The target is the phosphocarrier protein HPr.

Target sequence: MSEANGQPLVRELPILNKKGLHARASAKFVQTVENFPDAEVKVTRNGETVHGSSIMGLMMLSAGIGSSITVETSGAQAAEAMAAIEALLADRFHEEE

Starting antibody Fv, numbered sequentially along each chain: VH: QVQLVQSGAEVKKPGSSVKVSCKASGGSINQFPVSWVRQAPGQGLEWMGWIFRAAGVTNYAQKFQGRVIITADESSNTAYMELNSLKSEDTAVYYCAKVQLIPSSPTSGLYILFFDIWGQGTMVTVSS VL: DIVLTQTPLSLPVSLGDQASISCRSSQSLLDSDGNNNLHWYLQKPGQSPKLLIYKASERASGVPDRFSGSGSGTDFTLKISRVEAEDLGVYFCSQAEFLGPFTFGAGTKLELK

The predicted pose of the binder on its target:
Amino acid sequence: MSEANGQPLVRELPILNKKGLHARASAKFVQTVENFPDAEVKVTRNGETVHGSSIMGLMMLSAGIGSSITVETSGAQAAEAMAAIEALLADRFHEEE
Amino acid sequence: QVQLVQSGAEVKKPGSSVKVSCKASGGSINQFPVSWVRQAPGQGLEWMGWIFRAAGVTNYAQKFQGRVIITADESSNTAYMELNSLKSEDTAVYYCAKVQLIPSSPTSGLYILFFDIWGQGTMVTVSS
Amino acid sequence: DIVLTQTPLSLPVSLGDQASISCRSSQSLLDSDGNNNLHWYLQKPGQSPKLLIYKASERASGVPDRFSGSGSGTDFTLKISRVEAEDLGVYFCSQAEFLGPFTFGAGTKLELK
């Protein structure tokens, strides 16, 4: 159990890939999150909050290029989960554009 | 506690390639970034690159871009570093290391990063 | 890239001496949250490096209290209050940014006179 964690992390992250949170990007988001069973992930846009493990939920946020999402992670793996999500988004979900 | 155990020493000829393995135990290789750092005999430490398998992201030091390939295999819980087109200057001990991430604050997006666990090292000797 | 300059490069000592090692950064390592992103490693002869100090002043687990780190911004110091035989080896300072690069000082070899 991590001694450094007991407080949620909250970050506003920009959407940098051309297609935004479409089906394949949302699936990659969920795959990334699923590596961290000891982290809970919530994603909020425009007042709507969905679970970071829900592909359909992420798609319904309709986050396009140039918009942002607010990501909250909590639990023992909160820091690692947040860092992985940030790296994925900075890499534009491994999309060329 | 995580442990990293590396493959054994290798002797290689110039122009060939080497692939060093780094097997994790006590934690999943997917859940933390793994860096590769080398040390030529009598010299300092030189960062080569890292992989964050959960994010599917790699990053390489500019010096090694185009020659190094860093991968990880979830089923074997093992990271790999392959260095191509070997030269005598690549003779070194190659280390894998776990990157520990500490958020600097809950909201800033800043991280403090250091290597908290190191493998035992793999000597790679490149000679004609 | 950030350059870390360690002095001295070689530090001969007798057991029981106090030792002091300097690391100077080309850019400030103090982040906007007030944390200093400077870390120290010890590499004992024939071993891999091990974390000694992180965030300039925090001792890693199991590190004796005779080791202390201090400094902020661009100037950092590692002190050993009373050198023991197991402290001999090479000390490296280091810094890293999230997406890289990770950089190291050239090292300071602590060795017997």

All structures and binding effects described here come from computational prediction, not from experiments.

## Variant 1

Q: Would swapping the starting design for VH L101I/G109P improve predicted binding?

A: Yes, an improvement, and both substitutions are kept. In CDR-H3, VH I101 rests against the target's helical A83, as leucine did, while VH P109, like glycine, only grazes target R11 and E86. VH P106 loses contact with target Q7. A branched side chain and a proline may stiffen the loop, but neither can be credited alone.

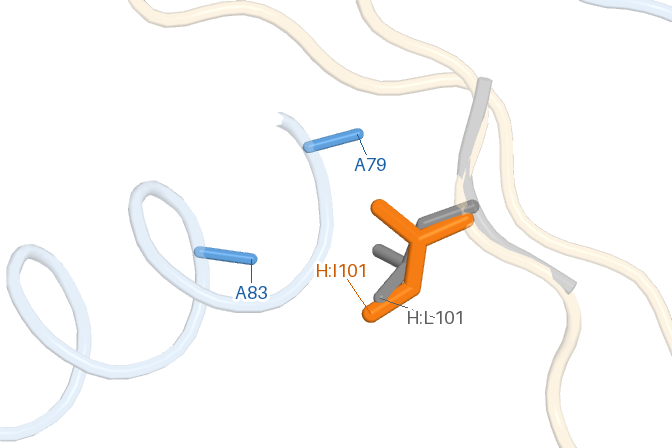
VH L101I near target A79 and A83, with the old side chain gray, the new one orange and target residues blue. Here and below, any dashes link polar atoms that lie close in one sampled model; the discussion ignores those that don't recur across predictions.

## Variant 2

Q: Should I expect VH F52T/VL Y54R to boost binding?

A: No, expect a steep decline, so the pair is dropped. VH F52 in CDR-H2 covered target F36, A83 and A84, whereas framework residue VL Y54 had no stable contact. The variant cannot be placed reliably on HPr. Small, polar threonine seems a poor cover for that hydrophobic patch, though the arginine may contribute too.

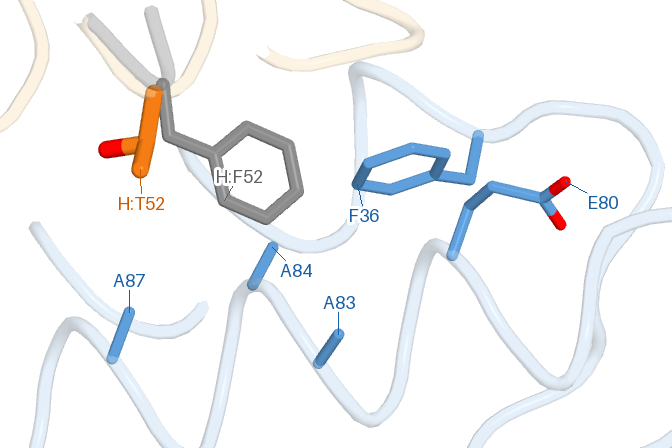
VH F52T laid onto the earlier design's pose, with target F36, E80, A83, A84 and A87.

## Variant 3

Q: What is the predicted impact of VH V57A/S105N on binding strength?

A: It decreases, and neither substitution is kept. VH V57 in CDR-H2 lay against target A87 and D91, which alanine no longer holds. In CDR-H3, the backbone hydrogen bond from VH S105 to target R11 gives way to a faint brush with L9 and R11. VH P106 regains target Q7, but VL F98 loses target A87. Either substitution could explain the decline.

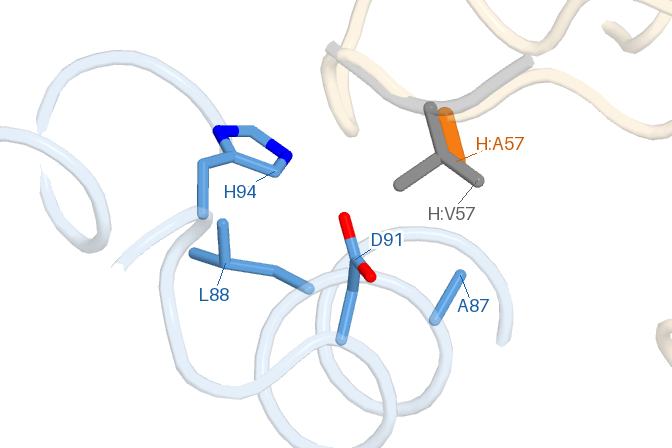
VH V57A with target A87, L88, D91 and H94.

## Variant 4

Q: Does VH V57I make this a weaker binder in the prediction?

A: Yes, much weaker, so valine stays. Isoleucine adds only one methylene group, yet the fit against target A87 and D91 gives way to an uncertain binding position. This suggests there is little spare room beside the helix.

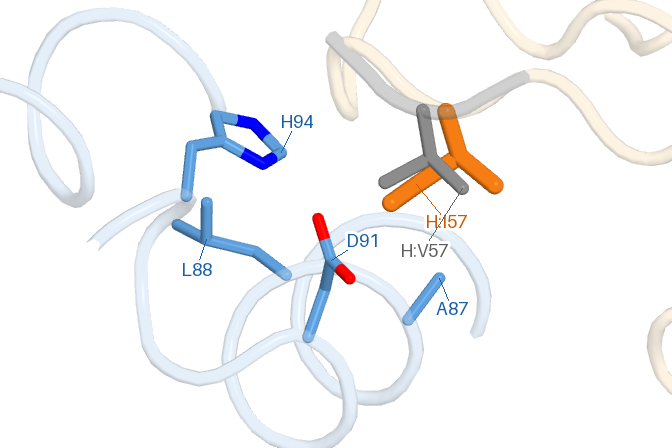
VH V57I with target A87, L88, D91 and H94.

## Variant 5

Q: Imagine the best design so far with only VH P33I added. How would its predicted affinity compare?

A: It is higher, and the substitution is carried forward. Neither proline nor isoleucine at this CDR-H1 position touches HPr consistently, and VL F98 loses its contact with target A87. The contacts do not explain the gain, which might come from how the binder's loops are supported.

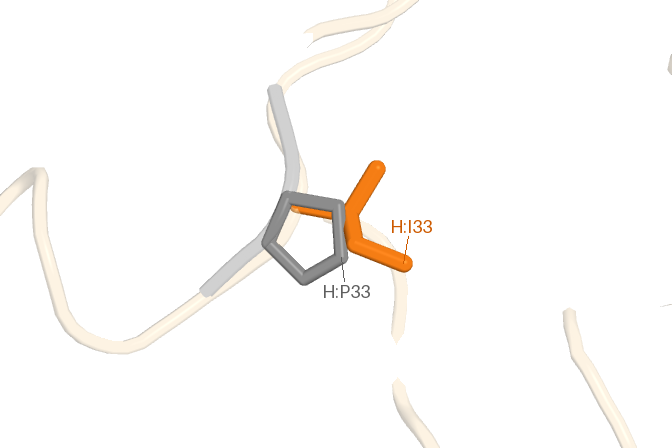
VH P33I, with no target residue close enough to be drawn.

## Variant 6

Q: Is VL F98A predicted to improve on the best design so far?

A: No, it is a large step backward, and phenylalanine stays. The CDR-L3 ring lay against target A83 and E86, while alanine makes no lasting contact. A new contact between VH P103 and target E3 does not compensate. The ring probably supplies the reach and surface needed to cover this side of the helix.

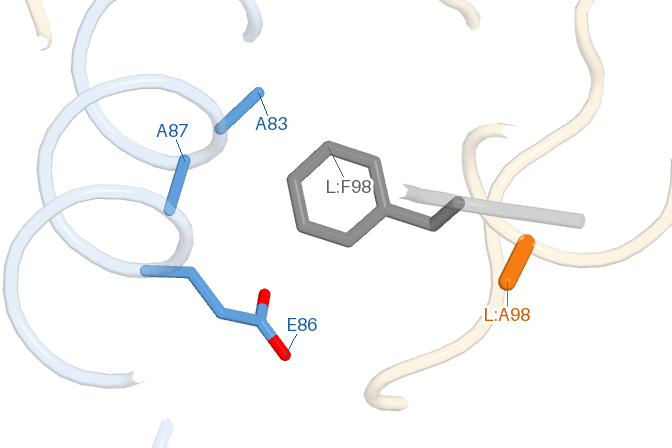
VL F98A with target A83, E86 and A87.

## Variant 7

Q: Would swapping the best design so far for VL Y54G improve predicted binding?

A: Yes, an improvement, and glycine is adopted. Before and after, this framework position only skims target M1. The tyrosine ring appears dispensable, but the contacts do not show why removing it helps.

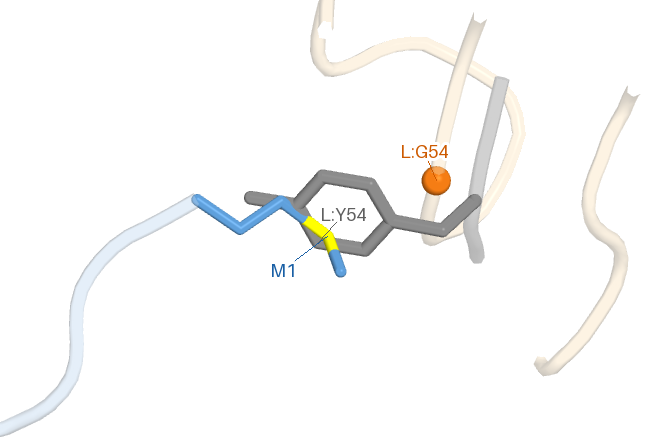
VL Y54G with target M1.

## Variant 8

Q: Should I expect VH I101R to boost binding?

A: No, expect a sharp decline, so isoleucine remains. Arginine keeps the contact with target A83 and adds a salt bridge to E86. However, VH P103 loses target A79, and VH Y111 loses target R11 and A83. The long, charged side chain seems to disturb the surrounding CDR-H3 packing, at a greater cost than the salt bridge repays.

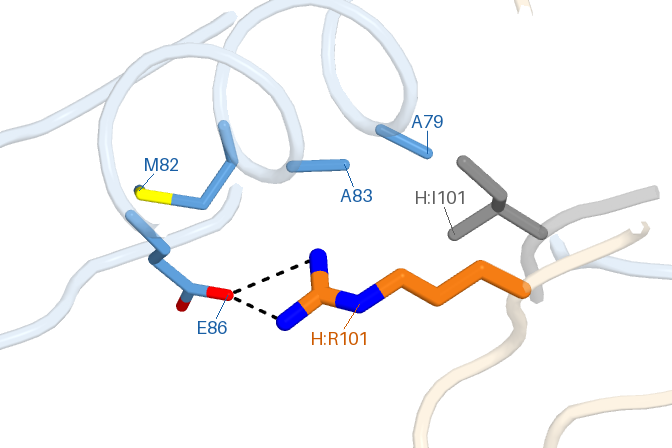
VH I101R with target A79, M82, A83 and E86.

## Variant 9

Q: What is the predicted impact of VH I101M/P109E on binding strength?

A: It falls steeply, and both are discarded. VH I101 sat against target A83 and VH P109 lay at the fringe of target R11 and E86, but the variant has no dependable placement. Flexible methionine and the loss of proline may loosen CDR-H3, and glutamate could be repelled by target E86. These effects cannot be separated here.

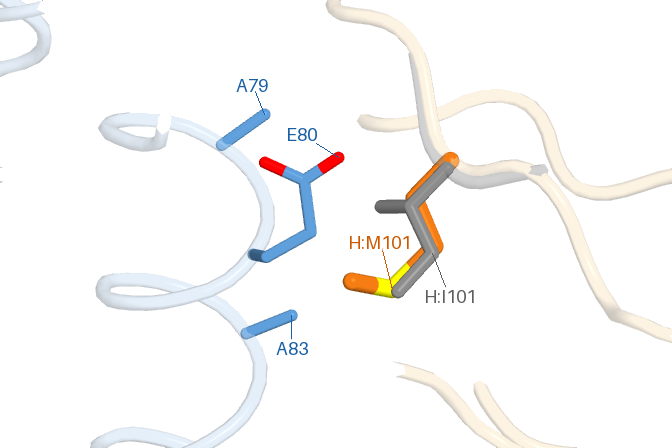
VH I101M laid onto the earlier design's pose, with target A79, E80 and A83.

## Variant 10

Q: Does VH G56K/L110Y make this a weaker binder in the prediction?

A: Not weaker but stronger, and both are carried forward. In CDR-H2, VH K56 retains glycine's backbone hydrogen bond to the target's loop residue H94 and now also lies against it. In CDR-H3, VH Y110 only brushes target R11, as leucine did. VH A55 gains contact with target L88, and VH P106 with target Q7. The lysine's added surface is a plausible cause, although tyrosine may share the credit.

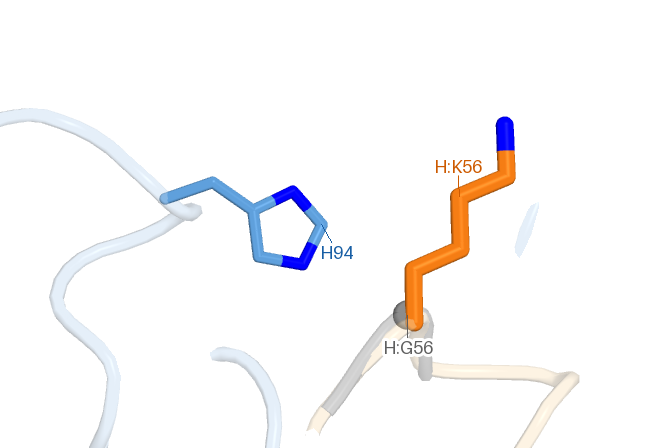
VH G56K with target H94.

## Variant 11

Q: Imagine the best design so far with only VH V57M added. How would its predicted affinity compare?

A: It is far lower, so valine is retained. Methionine still meets target A87 and D91, but its neighbors suffer: VH F52 loses target F36, VH A55 loses target L88, and VH K56 loses its backbone hydrogen bond to target H94. As with isoleucine, extra bulk seems to keep CDR-H2 from seating properly.

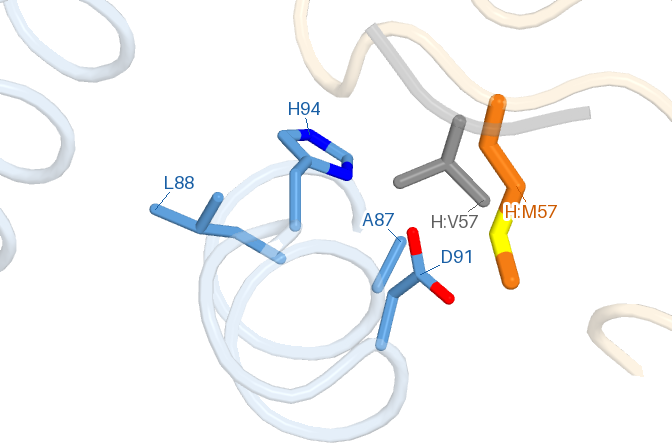
VH V57M with target A87, L88, D91 and H94.

## Variant 12

Q: Is VH K56D predicted to improve on the best design so far?

A: No, it is a major step backward, and lysine stays. Aspartate preserves the backbone hydrogen bond to target H94 but no longer rests against that residue. A new contact between VL E58 and target M1 does not make up for it. Aspartate lacks lysine's long aliphatic stem, and its charge may be unwelcome near target D91 and the acidic C-terminus.

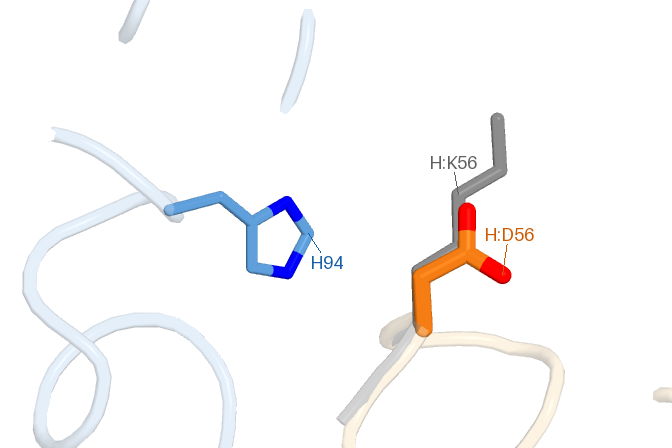
VH K56D with target H94.

## Variant 13

Q: Would swapping the best design so far for VH I102V/S105H improve predicted binding?

A: No, it is a lateral change, and neither is adopted. VH position 102 has no persistent target contact with either side chain. VH S105, which by now only grazes target L9 and R11, becomes a histidine with a backbone hydrogen bond to R11. That bond brings no net gain, so these CDR-H3 positions may be tolerant, unless the two effects cancel.

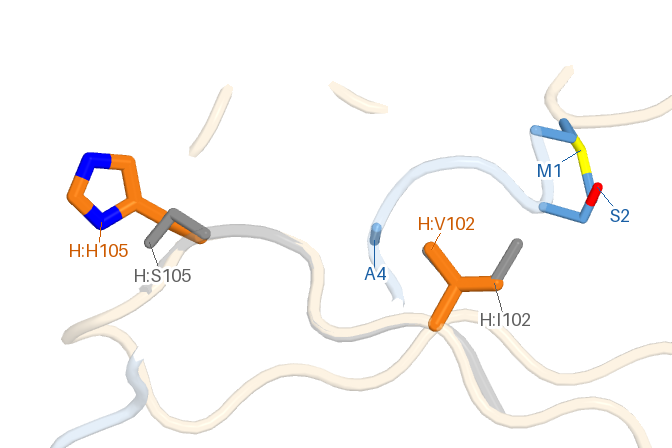
VH S105H and VH I102V with target M1, S2 and A4.

## Variant 14

Q: Should I expect VH F52V/VL F98M to boost binding?

A: No, expect a decline, so both rings stay. VH V52 keeps target A84 but loses F36 and A83, while VL M98 keeps target A83 but loses E86. VH K56 also stops resting against target H94, and VH Y111 against target A83. Hydrophobicity alone seems insufficient without the breadth of a ring, though the loss cannot be divided between the two substitutions.

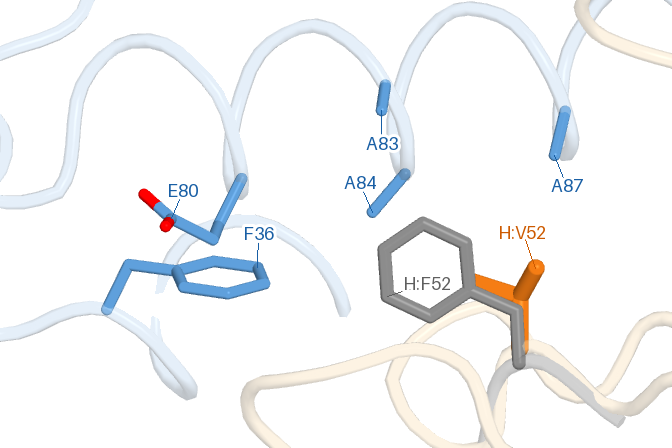
VH F52V with target F36, E80, A83, A84 and A87.

## Variant 15

Q: What is the predicted impact of VL G54S on binding strength?

A: It is essentially unaffected, and glycine stays. Neither residue makes a regular contact with HPr in this design. Since serine does about as well, the earlier gain over tyrosine may reflect small size more than any special property of glycine.

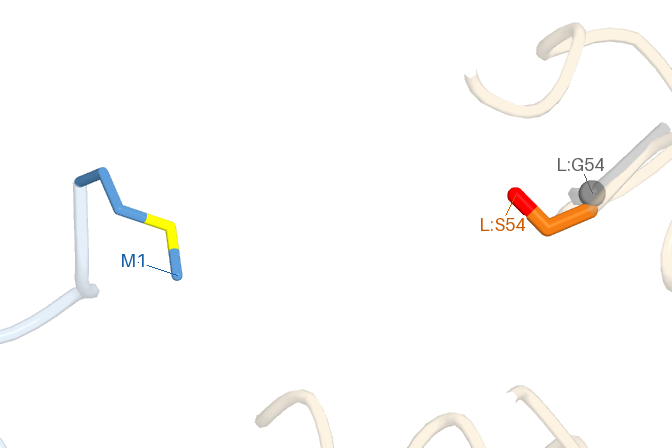
VL G54S with target M1.

## Variant 16

Q: Does VH A55T/K56S make this a weaker binder in the prediction?

A: Yes, far weaker, and the pair is rejected. VH T55 keeps the backbone hydrogen bond to target H94 but loses alanine's contacts with A84 and L88. VH S56 hardly reaches target H94, losing both lysine's packing and its backbone bond. VH A54 also loses its backbone bond to target T32, although VH I102 picks up target E3. Threonine may crowd the CDR-H2 tip while serine offers too little surface, but neither is tested alone.

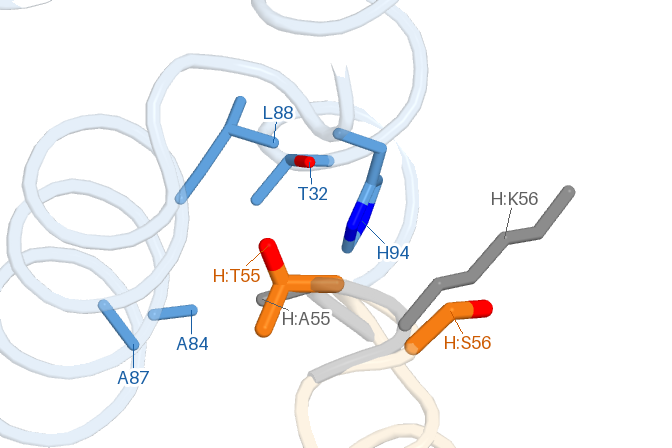
VH A55T and VH K56S with target T32, A84, A87, L88 and H94.

## The best design and what HPr wants

The best design overall is variant 10, which carries VH P33I/G56K/L101I/G109P/L110Y and VL Y54G. It is predicted to bind far better than the start, with a confidently modelled interface.

Final sequences: VH: QVQLVQSGAEVKKPGSSVKVSCKASGGSINQFIVSWVRQAPGQGLEWMGWIFRAAKVTNYAQKFQGRVIITADESSNTAYMELNSLKSEDTAVYYCAKVQIIPSSPTSPYYILFFDIWGQGTMVTVSS VL: DIVLTQTPLSLPVSLGDQASISCRSSQSLLDSDGNNNLHWYLQKPGQSPKLLIGKASERASGVPDRFSGSGSGTDFTLKISRVEAEDLGVYFCSQAEFLGPFTFGAGTKLELK

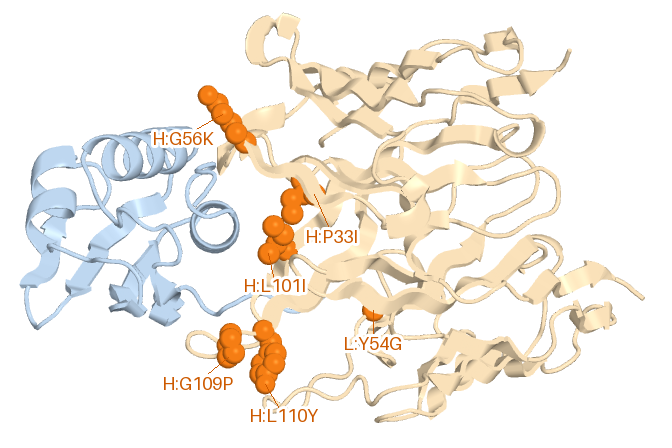
The whole final complex, with the target pale blue, the binder pale orange and the side chains that differ from the start as orange spheres.

The predictions favor hydrophobic cover for the target's alanine-rich helix. Aromatic rings suit VH 52, over target F36, A83 and A84, and VL 98, over target A83 and E86. Compact, branched isoleucine suits VH 101 beside target A83.

In CDR-H2 they favor a close fit: alanine at VH 55 against target A84 and L88, lysine at VH 56 along target H94, and valine at VH 57 against target A87 and D91. Away from the main contacts, they favor isoleucine at VH 33 and a small residue at VL 54, and the best design pairs these with VH P109 and Y110, whose separate contributions are unknown.

Hydrogen bonds from residues that were never varied complete the modelled interface. VH N30 and Q31 bond to target N35, VH Q31 also to target Q77, and VH Y111 to target E86. The backbones of VH A54, P106 and S108 engage target T32 and N35, V10, and R11, respectively.

The predictions argue against shrinking either ring, enlarging VH 57, placing aspartate at VH 56 or putting arginine at VH 101. On this target, they favor preserving the snug fit of the loops over adding a salt bridge that disturbs it.